# Side-chain swaps in a nanobody designed against adenosylcobinamide kinase

Adenosylcobinamide kinase is a bacterial enzyme of cobalamin (vitamin B12) biosynthesis.

Target sequence: MRRIILITGGARSGKSTYAEKLALSLSPNPVYLATARIWDEEFRKRVIHHQERRGPEWTNIEEDKELSRHSLSGRTVLIDCITLWCTNFFFDLDADTDRSLAAAKAEFDRFTAQDATFIFVTNEIGMGGTSENEIQRKFTDMQGWMNQYVASRADEVILMVSGIATKIKCE

Starting nanobody (VHH): QLQLVESGGGLVQAGGSMRLSCAASGTTSSYIMGWHRQAPGKQRELVAHIFSPGAEYDDSVKGRFTISRDNTKNTVYLQMNSLKVEDTAVYYCAAEYINGPSISYWGQGTQVTVSS

Predicted structure:
Amino acid sequence: MRRIILITGGARSGKSTYAEKLALSLSPNPVYLATARIWDEEFRKRVIHHQERRGPEWTNIEEDKELSRHSLSGRTVLIDCITLWCTNFFFDLDADTDRSLAAAKAEFDRFTAQDATFIFVTNEIGMGGTSENEIQRKFTDMQGWMNQYVASRADEVILMVSGIATKIKCE
Amino acid sequence: QLQLVESGGGLVQAGGSMRLSCAASGTTSSYIMGWHRQAPGKQRELVAHIFSPGAEYDDSVKGRFTISRDNTKNTVYLQMNSLKVEDTAVYYCAAEYINGPSISYWGQGTQVTVSS
């Protein structure tokens, strides 16, 4: 049965820890799908360190944009995170908010057509105010709209504040 | 930690051209890279930003200045053409996270002086 869970909150809100615990509670062998794009060798070393720290229960996938190329039916998948995933589209499409959002929505739909449990992690950037930088304002708009899109399709939305989880949407 | 070092400043006559360079200690691809300037007695102001290949410019320099990036050299450039006396300032390279509230790293600055 397909299930979509969205976990959101600010920096240091406990989102990642909560998402990892939730995934492990639903599966003995969850998938960690990392959306961070690897730009250099120093960053690759940090990625490997995080994989080792998470432990052998996890299947690790690195995928910066094309989530749907991975066949994950029957799995519990933690996607960490929508923010970095949106950044990758935004970078590749030259900070074009509309095109980036359209591409991300299309890929989300293809990816979540699979019969799996999806746990998405995202940031609530707009709750922290707006930037003076036009490029950042355009990105904040893209991520805000994408968060709304994912939330509208999610079965549960969980807001993390200071390590405390609050369901703000449930079915 | 990203370190930024500017070079290429100096004295130039009005109407002339100059190219500033910003050498980074690591990749610039994960940042919004930018140039800011501060004229004597003025606030520091944005000149140009680059993310991907797309760039944004302050209205006062649009059409005259071009920001660019060479990822193989971890270097960001500011080509300044048709220079005016009011372009006289210390020019700073800056790096900023796409989802951050402020600029994360600054260079030391390089002086540009445009004489009439």

The site on the target combines helices and loops. The helices present the hydrophobic residues L84, F90, F91, I135 and F139 among polar and charged ones such as T87, N88, E134, Q136 and K138. The loops contribute R12, R37, W39, D94 and N133, among others. The starting nanobody meets the target with all three of its binding loops, CDR1, CDR2 and CDR3.

All structures and binding changes described here are computed predictions rather than measurements. Each mutant is made from, and compared with, the best design up to that point, called the parent sequence. Residues are numbered sequentially along each chain, not by an antibody convention.

## 1. S30Y

Modelled against the target, mutant S30Y gains affinity. In CDR1, the original serine rests against target W39. The tyrosine reaches farther, lying against target L84 and T87 and hydrogen bonding to N88 and the backbone of R37. A ring tipped with a hydroxyl plausibly suits this partly hydrophobic, partly polar patch. The swap is carried forward.

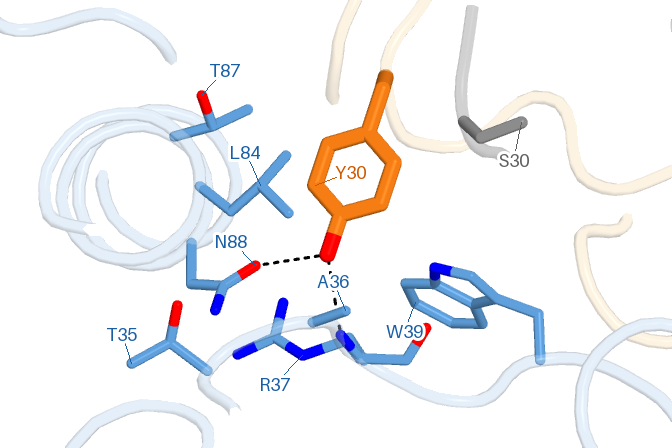
The S30Y swap, with the old side chain in gray, the new one in orange, and target residues including R37, L84, T87 and N88 in blue. In every panel, a dashed line is a polar contact in that particular model; the text follows the consensus of the predictions, so the two can differ.

## 2. E96K+Y97E

Checked computationally, E96K+Y97E looks like a downgrade. In CDR3, E96 hydrogen bonds to target N133, whereas the lysine simply leans on Q136. The backbone hydrogen bond from binder position 97 to target Q136 fades to a marginal contact, and binder I98 loses touch with target I135. The lost polar contacts may account for the decline, but the effects of the two swaps cannot be separated. Neither is kept.

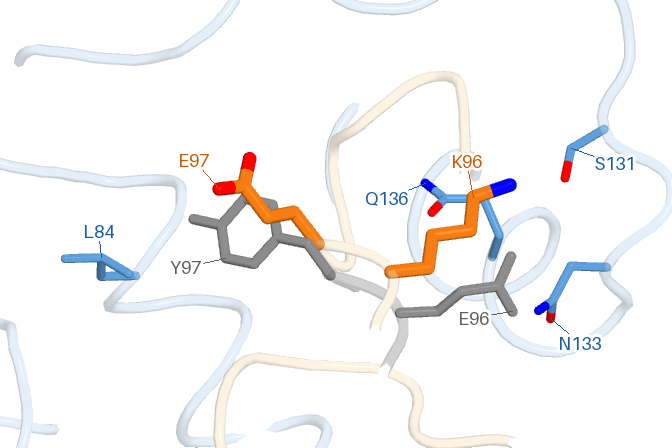
E96K+Y97E, shown with target S131, N133 and Q136.

## 3. F51Y

With F51Y, the nanobody is predicted to bind far less avidly. The CDR2 phenylalanine nestles against target F90, F91 and I135, and the mutant cannot be placed reliably on the target. Since tyrosine adds only a hydroxyl, this hydrophobic cluster probably lacks either the room or a partner for a polar group. F51 stays.

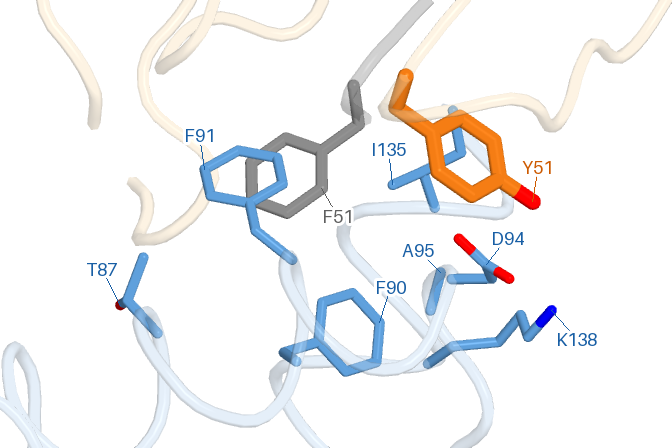
F51Y, shown with target F90, F91, I135 and their neighbors.

## 4. I98T

In the presence of I98T, modelled binding appears greatly diminished. I98 in CDR3 sits against target T87, I135 and F139, while the threonine mutant has no dependable binding geometry. Threonine keeps the branched shape but is shorter and polar, so it likely covers this largely nonpolar surface poorly. The parent sequence is unchanged.

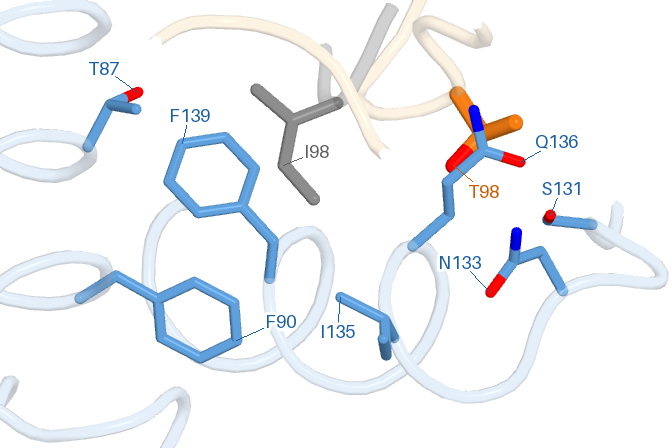
The I98T mutant laid onto the pose of the parent sequence, with target T87, F90, I135 and F139.

## 5. I32S

I32S registers as a large predicted regression from the parent sequence. The CDR1 isoleucine lies across target I135 and Q136. With serine, the complex is too uncertain for contacts to be assigned. A reasonable inference is that this position needs hydrophobic bulk, which a small polar side chain cannot supply. The swap is dropped.

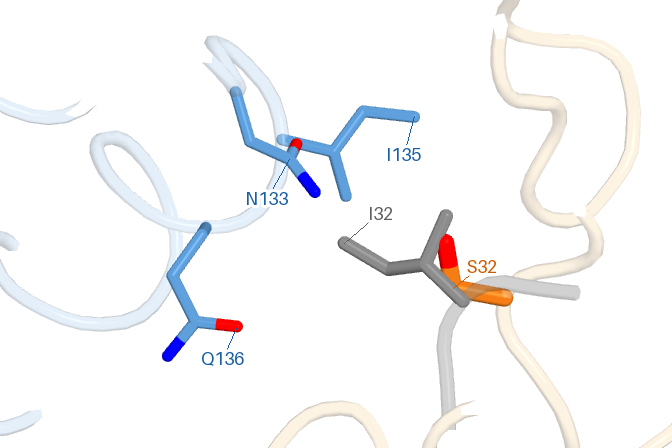
I32S, shown with target N133, I135 and Q136.

## 6. S52R

If S52R is made, binding is expected to be much poorer. S52 in CDR2 fits against target F91 and hydrogen bonds to D94. Arginine could in principle pair with that aspartate, yet the mutant yields no trustworthy complex. The long side chain may simply not fit where serine does, and S52 is retained.

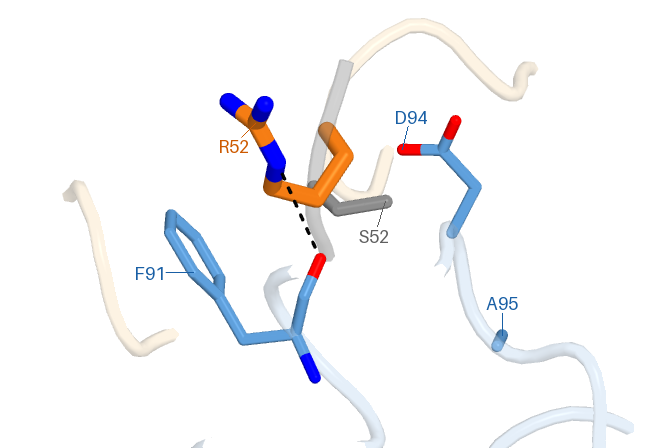
S52R, shown with target F91, D94 and A95.

## 7. F51H

Modelled against the target, mutant F51H suffers a large loss in affinity. The phenylalanine's contacts with target F90, F91 and I135 again give way to an uncertain arrangement. Histidine is smaller than phenylalanine and tyrosine is larger, but both are more polar, which suggests that polarity is their shared liability. The parent sequence keeps F51.

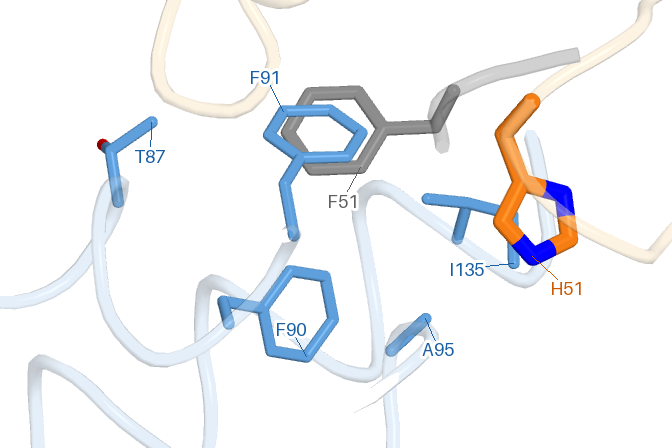
F51H, shown with target T87, F90, F91 and I135.

## 8. T27Y+P53Y

Checked computationally, T27Y+P53Y looks about even with the parent sequence. In CDR1, Y27 keeps the threonine's contact with target W39 and extends to R37. In CDR2, P53 only grazes target F91 and D94, and Y53 only grazes D94. The larger side chains thus add little contact and no evident benefit, and neither is carried forward.

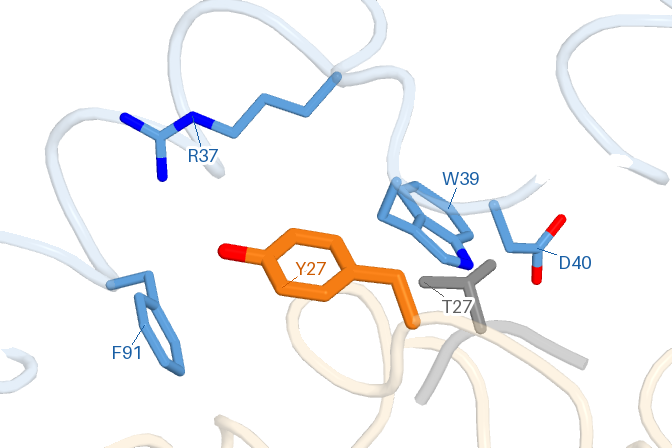
The T27Y swap, shown with target R37, W39 and D40.

## 9. Y30V+I98L

With Y30V+I98L, the nanobody is predicted to bind much less avidly. The mutant has no reliable placement, so only the old contacts offer clues. Valine cannot reproduce the tyrosine's side-chain hydrogen bonds to target R37 and N88. Leucine is hydrophobic like isoleucine but branches differently, and may fit less well against target T87, I135 and F139. Either swap or both could be responsible, and both are discarded.

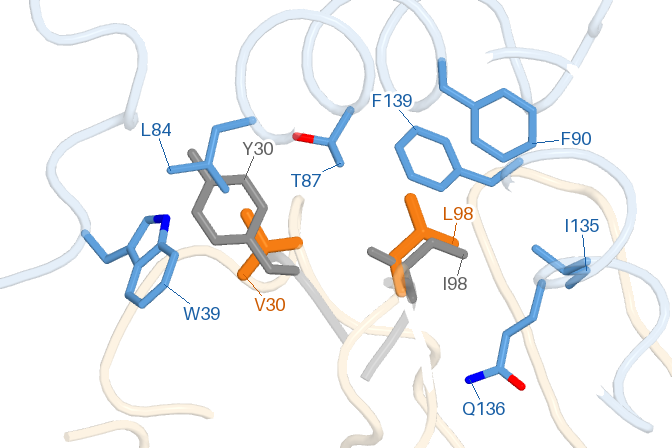
Y30V+I98L, shown with target W39, L84, T87, I135 and F139.

## 10. H49K+N99A

In the presence of H49K+N99A, computed binding appears essentially unaffected. H49 in CDR2 only brushes target N133 and I135, and the lysine is similarly marginal at N133. In CDR3, the alanine keeps the asparagine's contacts with target I125 and F139 but gives up T83. Neither original side chain seems essential here. The parent sequence stays as it is.

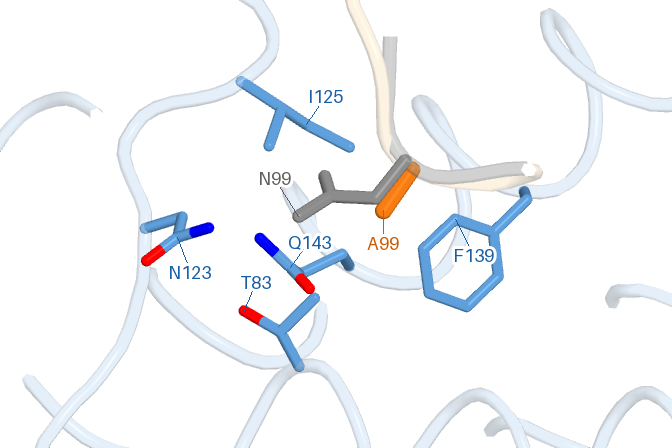
The N99A swap, shown with target T83, I125 and F139.

## 11. P53R+N99A

P53R+N99A registers as a large predicted improvement on the parent sequence. Where the proline hardly meets the target, R53 lies against D94 and forms both a salt bridge and a backbone hydrogen bond with it. A99 only skims target T83, I125, Q136 and F139. Elsewhere, binder E56 gains contacts with target E134 and I135 and a salt bridge to K138. Binder G54 loses its backbone hydrogen bond to target D94, and binder I98 no longer rests on target I135.

Because N99A also appears in the neutral mutant 10, the charge pairing of R53 is the likelier source of the gain, although neither swap is tested alone. Both are carried forward.

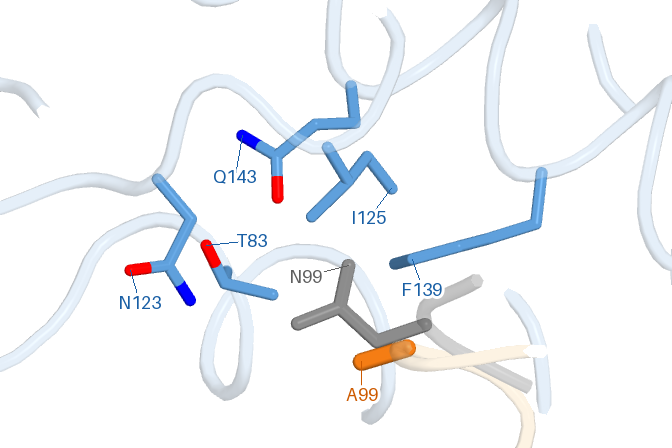
The N99A swap in this mutant, shown with target T83, N123, I125 and F139.

## 12. S29T+Y30F

If S29T+Y30F is made, binding is expected to be poorer. Binder T29 touches target W39 and F91 just as the serine does. Binder F30 lies against target R37, W39, T87 and F91, but loses L84 and the hydrogen bonds to N88 and the R37 backbone. A ring that covers these polar groups without offering a hydroxyl may be unfavorable, though a cost from S29T cannot be excluded. Neither swap is kept.

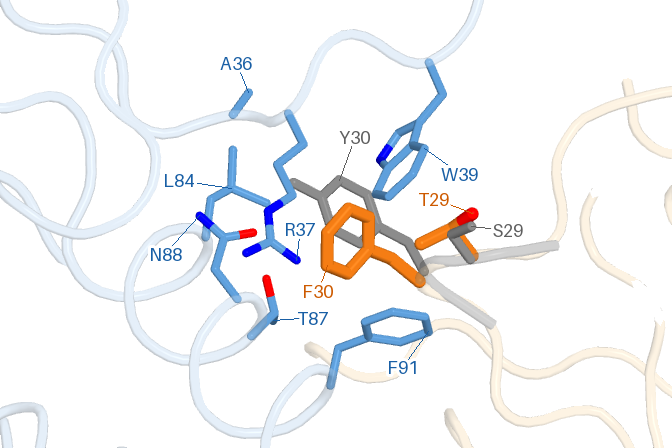
S29T+Y30F, shown with target R37, W39, N88 and F91.

## 13. G100D

Modelled against the target, mutant G100D shows a gain in affinity. The CDR3 glycine has only a glancing contact with target Q136, and the aspartate comes just within reach of target A11 and R12. Such faint contacts do not explain the gain, although longer-range attraction to the positive R12 may contribute. The swap joins the parent sequence.

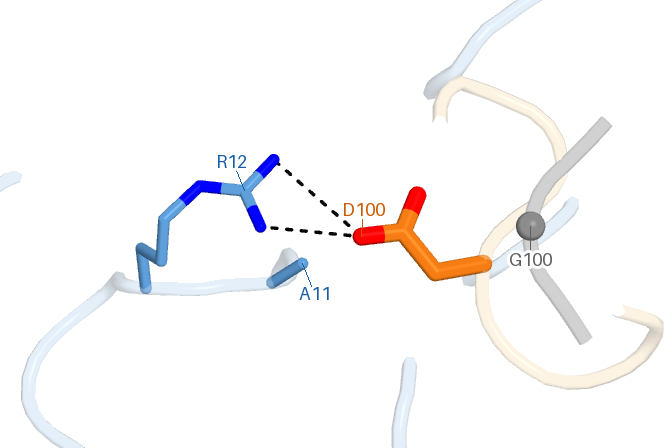
G100D, shown with target A11 and R12.

## 14. G54K+D100E

Checked computationally, G54K+D100E looks like an upgrade. One methylene longer than aspartate, binder E100 settles against target A11 and forms a salt bridge with R12. In CDR2, the glycine's faint contacts with target D94, A95 and I135 give way to a lysine resting on A95, though near the like charge of K138. Binder E56 loses its packing against target E134. The new salt bridge is an appealing explanation, but the share of each swap is unknown. Both are carried forward.

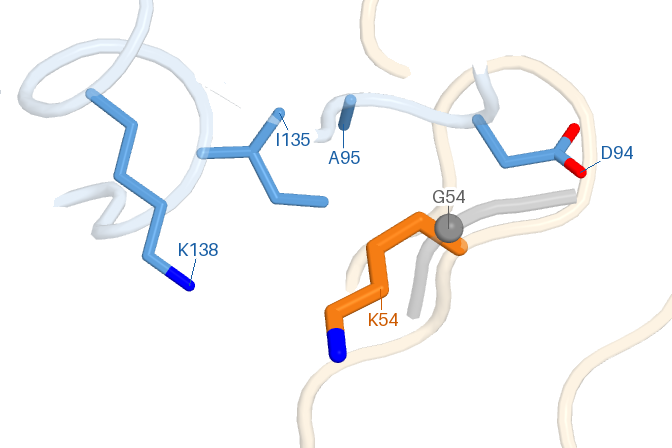
The G54K swap, shown with target D94, A95, I135 and K138.

## 15. Y30T

With Y30T, the nanobody is predicted to bind about as avidly as before. Threonine touches only target W39, giving up L84, T87 and the hydrogen bonds to R37 and N88. The contacts do not explain why this costs so little, given the advantage of tyrosine over serine in mutant 1. The tyrosine's interactions are evidently not indispensable in this parent sequence, which nonetheless keeps Y30.

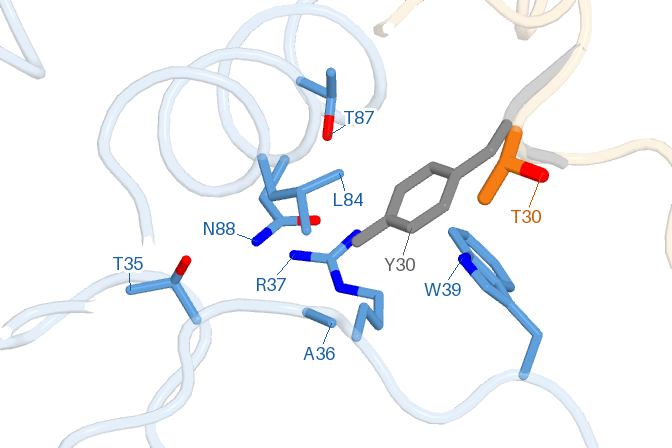
Y30T, shown with target R37, W39, L84, T87 and N88.

## 16. E56F

In the presence of E56F, modelled binding appears largely unchanged. The CDR2 glutamate touches target I135 and forms a salt bridge with K138, but it also sits near the negative E134. Phenylalanine simply rests against E134. Removing an attraction and a repulsion together may roughly cancel out, and E56 stays.

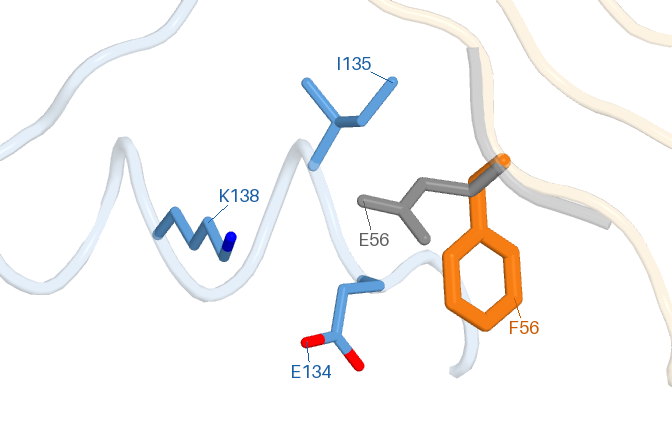
E56F, shown with target E134, I135 and K138.

## The final design

The best design is mutant 14, which differs from the start by S30Y+P53R+G54K+N99A+G100E. It is predicted to bind far better than the starting nanobody, and its interface is modelled with confidence.

Final sequence: QLQLVESGGGLVQAGGSMRLSCAASGTTSYYIMGWHRQAPGKQRELVAHIFSRKAEYDDSVKGRFTISRDNTKNTVYLQMNSLKVEDTAVYYCAAEYIAEPSISYWGQGTQVTVSS

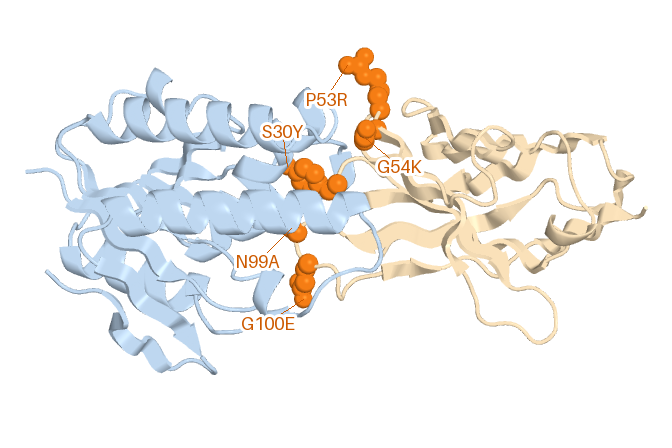
The whole final complex, with the target in pale blue, the nanobody in pale orange, and the side chains that differ from the start as orange spheres.

## What the target wants from a binder

The predictions favor a hydrophobic center built from all three loops. In the final design, binder F51 meets target F90, F91 and I135, binder I32 covers target N133, I135 and Q136, and binder I98 lies on target T87, F90 and F139. These positions appear to need nonpolar bulk, since every more polar replacement tried is strongly disfavored. Beside them, binder position 52 does far better with a small serine than with arginine.

Around this center, the favored designs complement the target's charges, with arginine at binder position 53 facing target D94 and an acidic residue at position 100 facing target R12. The best of them uses glutamate there, together with K54 and A99, whose individual contributions are unresolved. At binder position 30, tyrosine is preferred to serine, while threonine does about as well as tyrosine in the final design. Binder positions 27, 49 and 56 seem tolerant of the swaps tried.

The predictions argue against adding polarity to the center or crowding position 52. They also disfavor the pairs E96K+Y97E, S29T+Y30F and especially Y30V+I98L. Even a swap as conservative as F51Y can carry a large predicted cost when it falls in the hydrophobic center.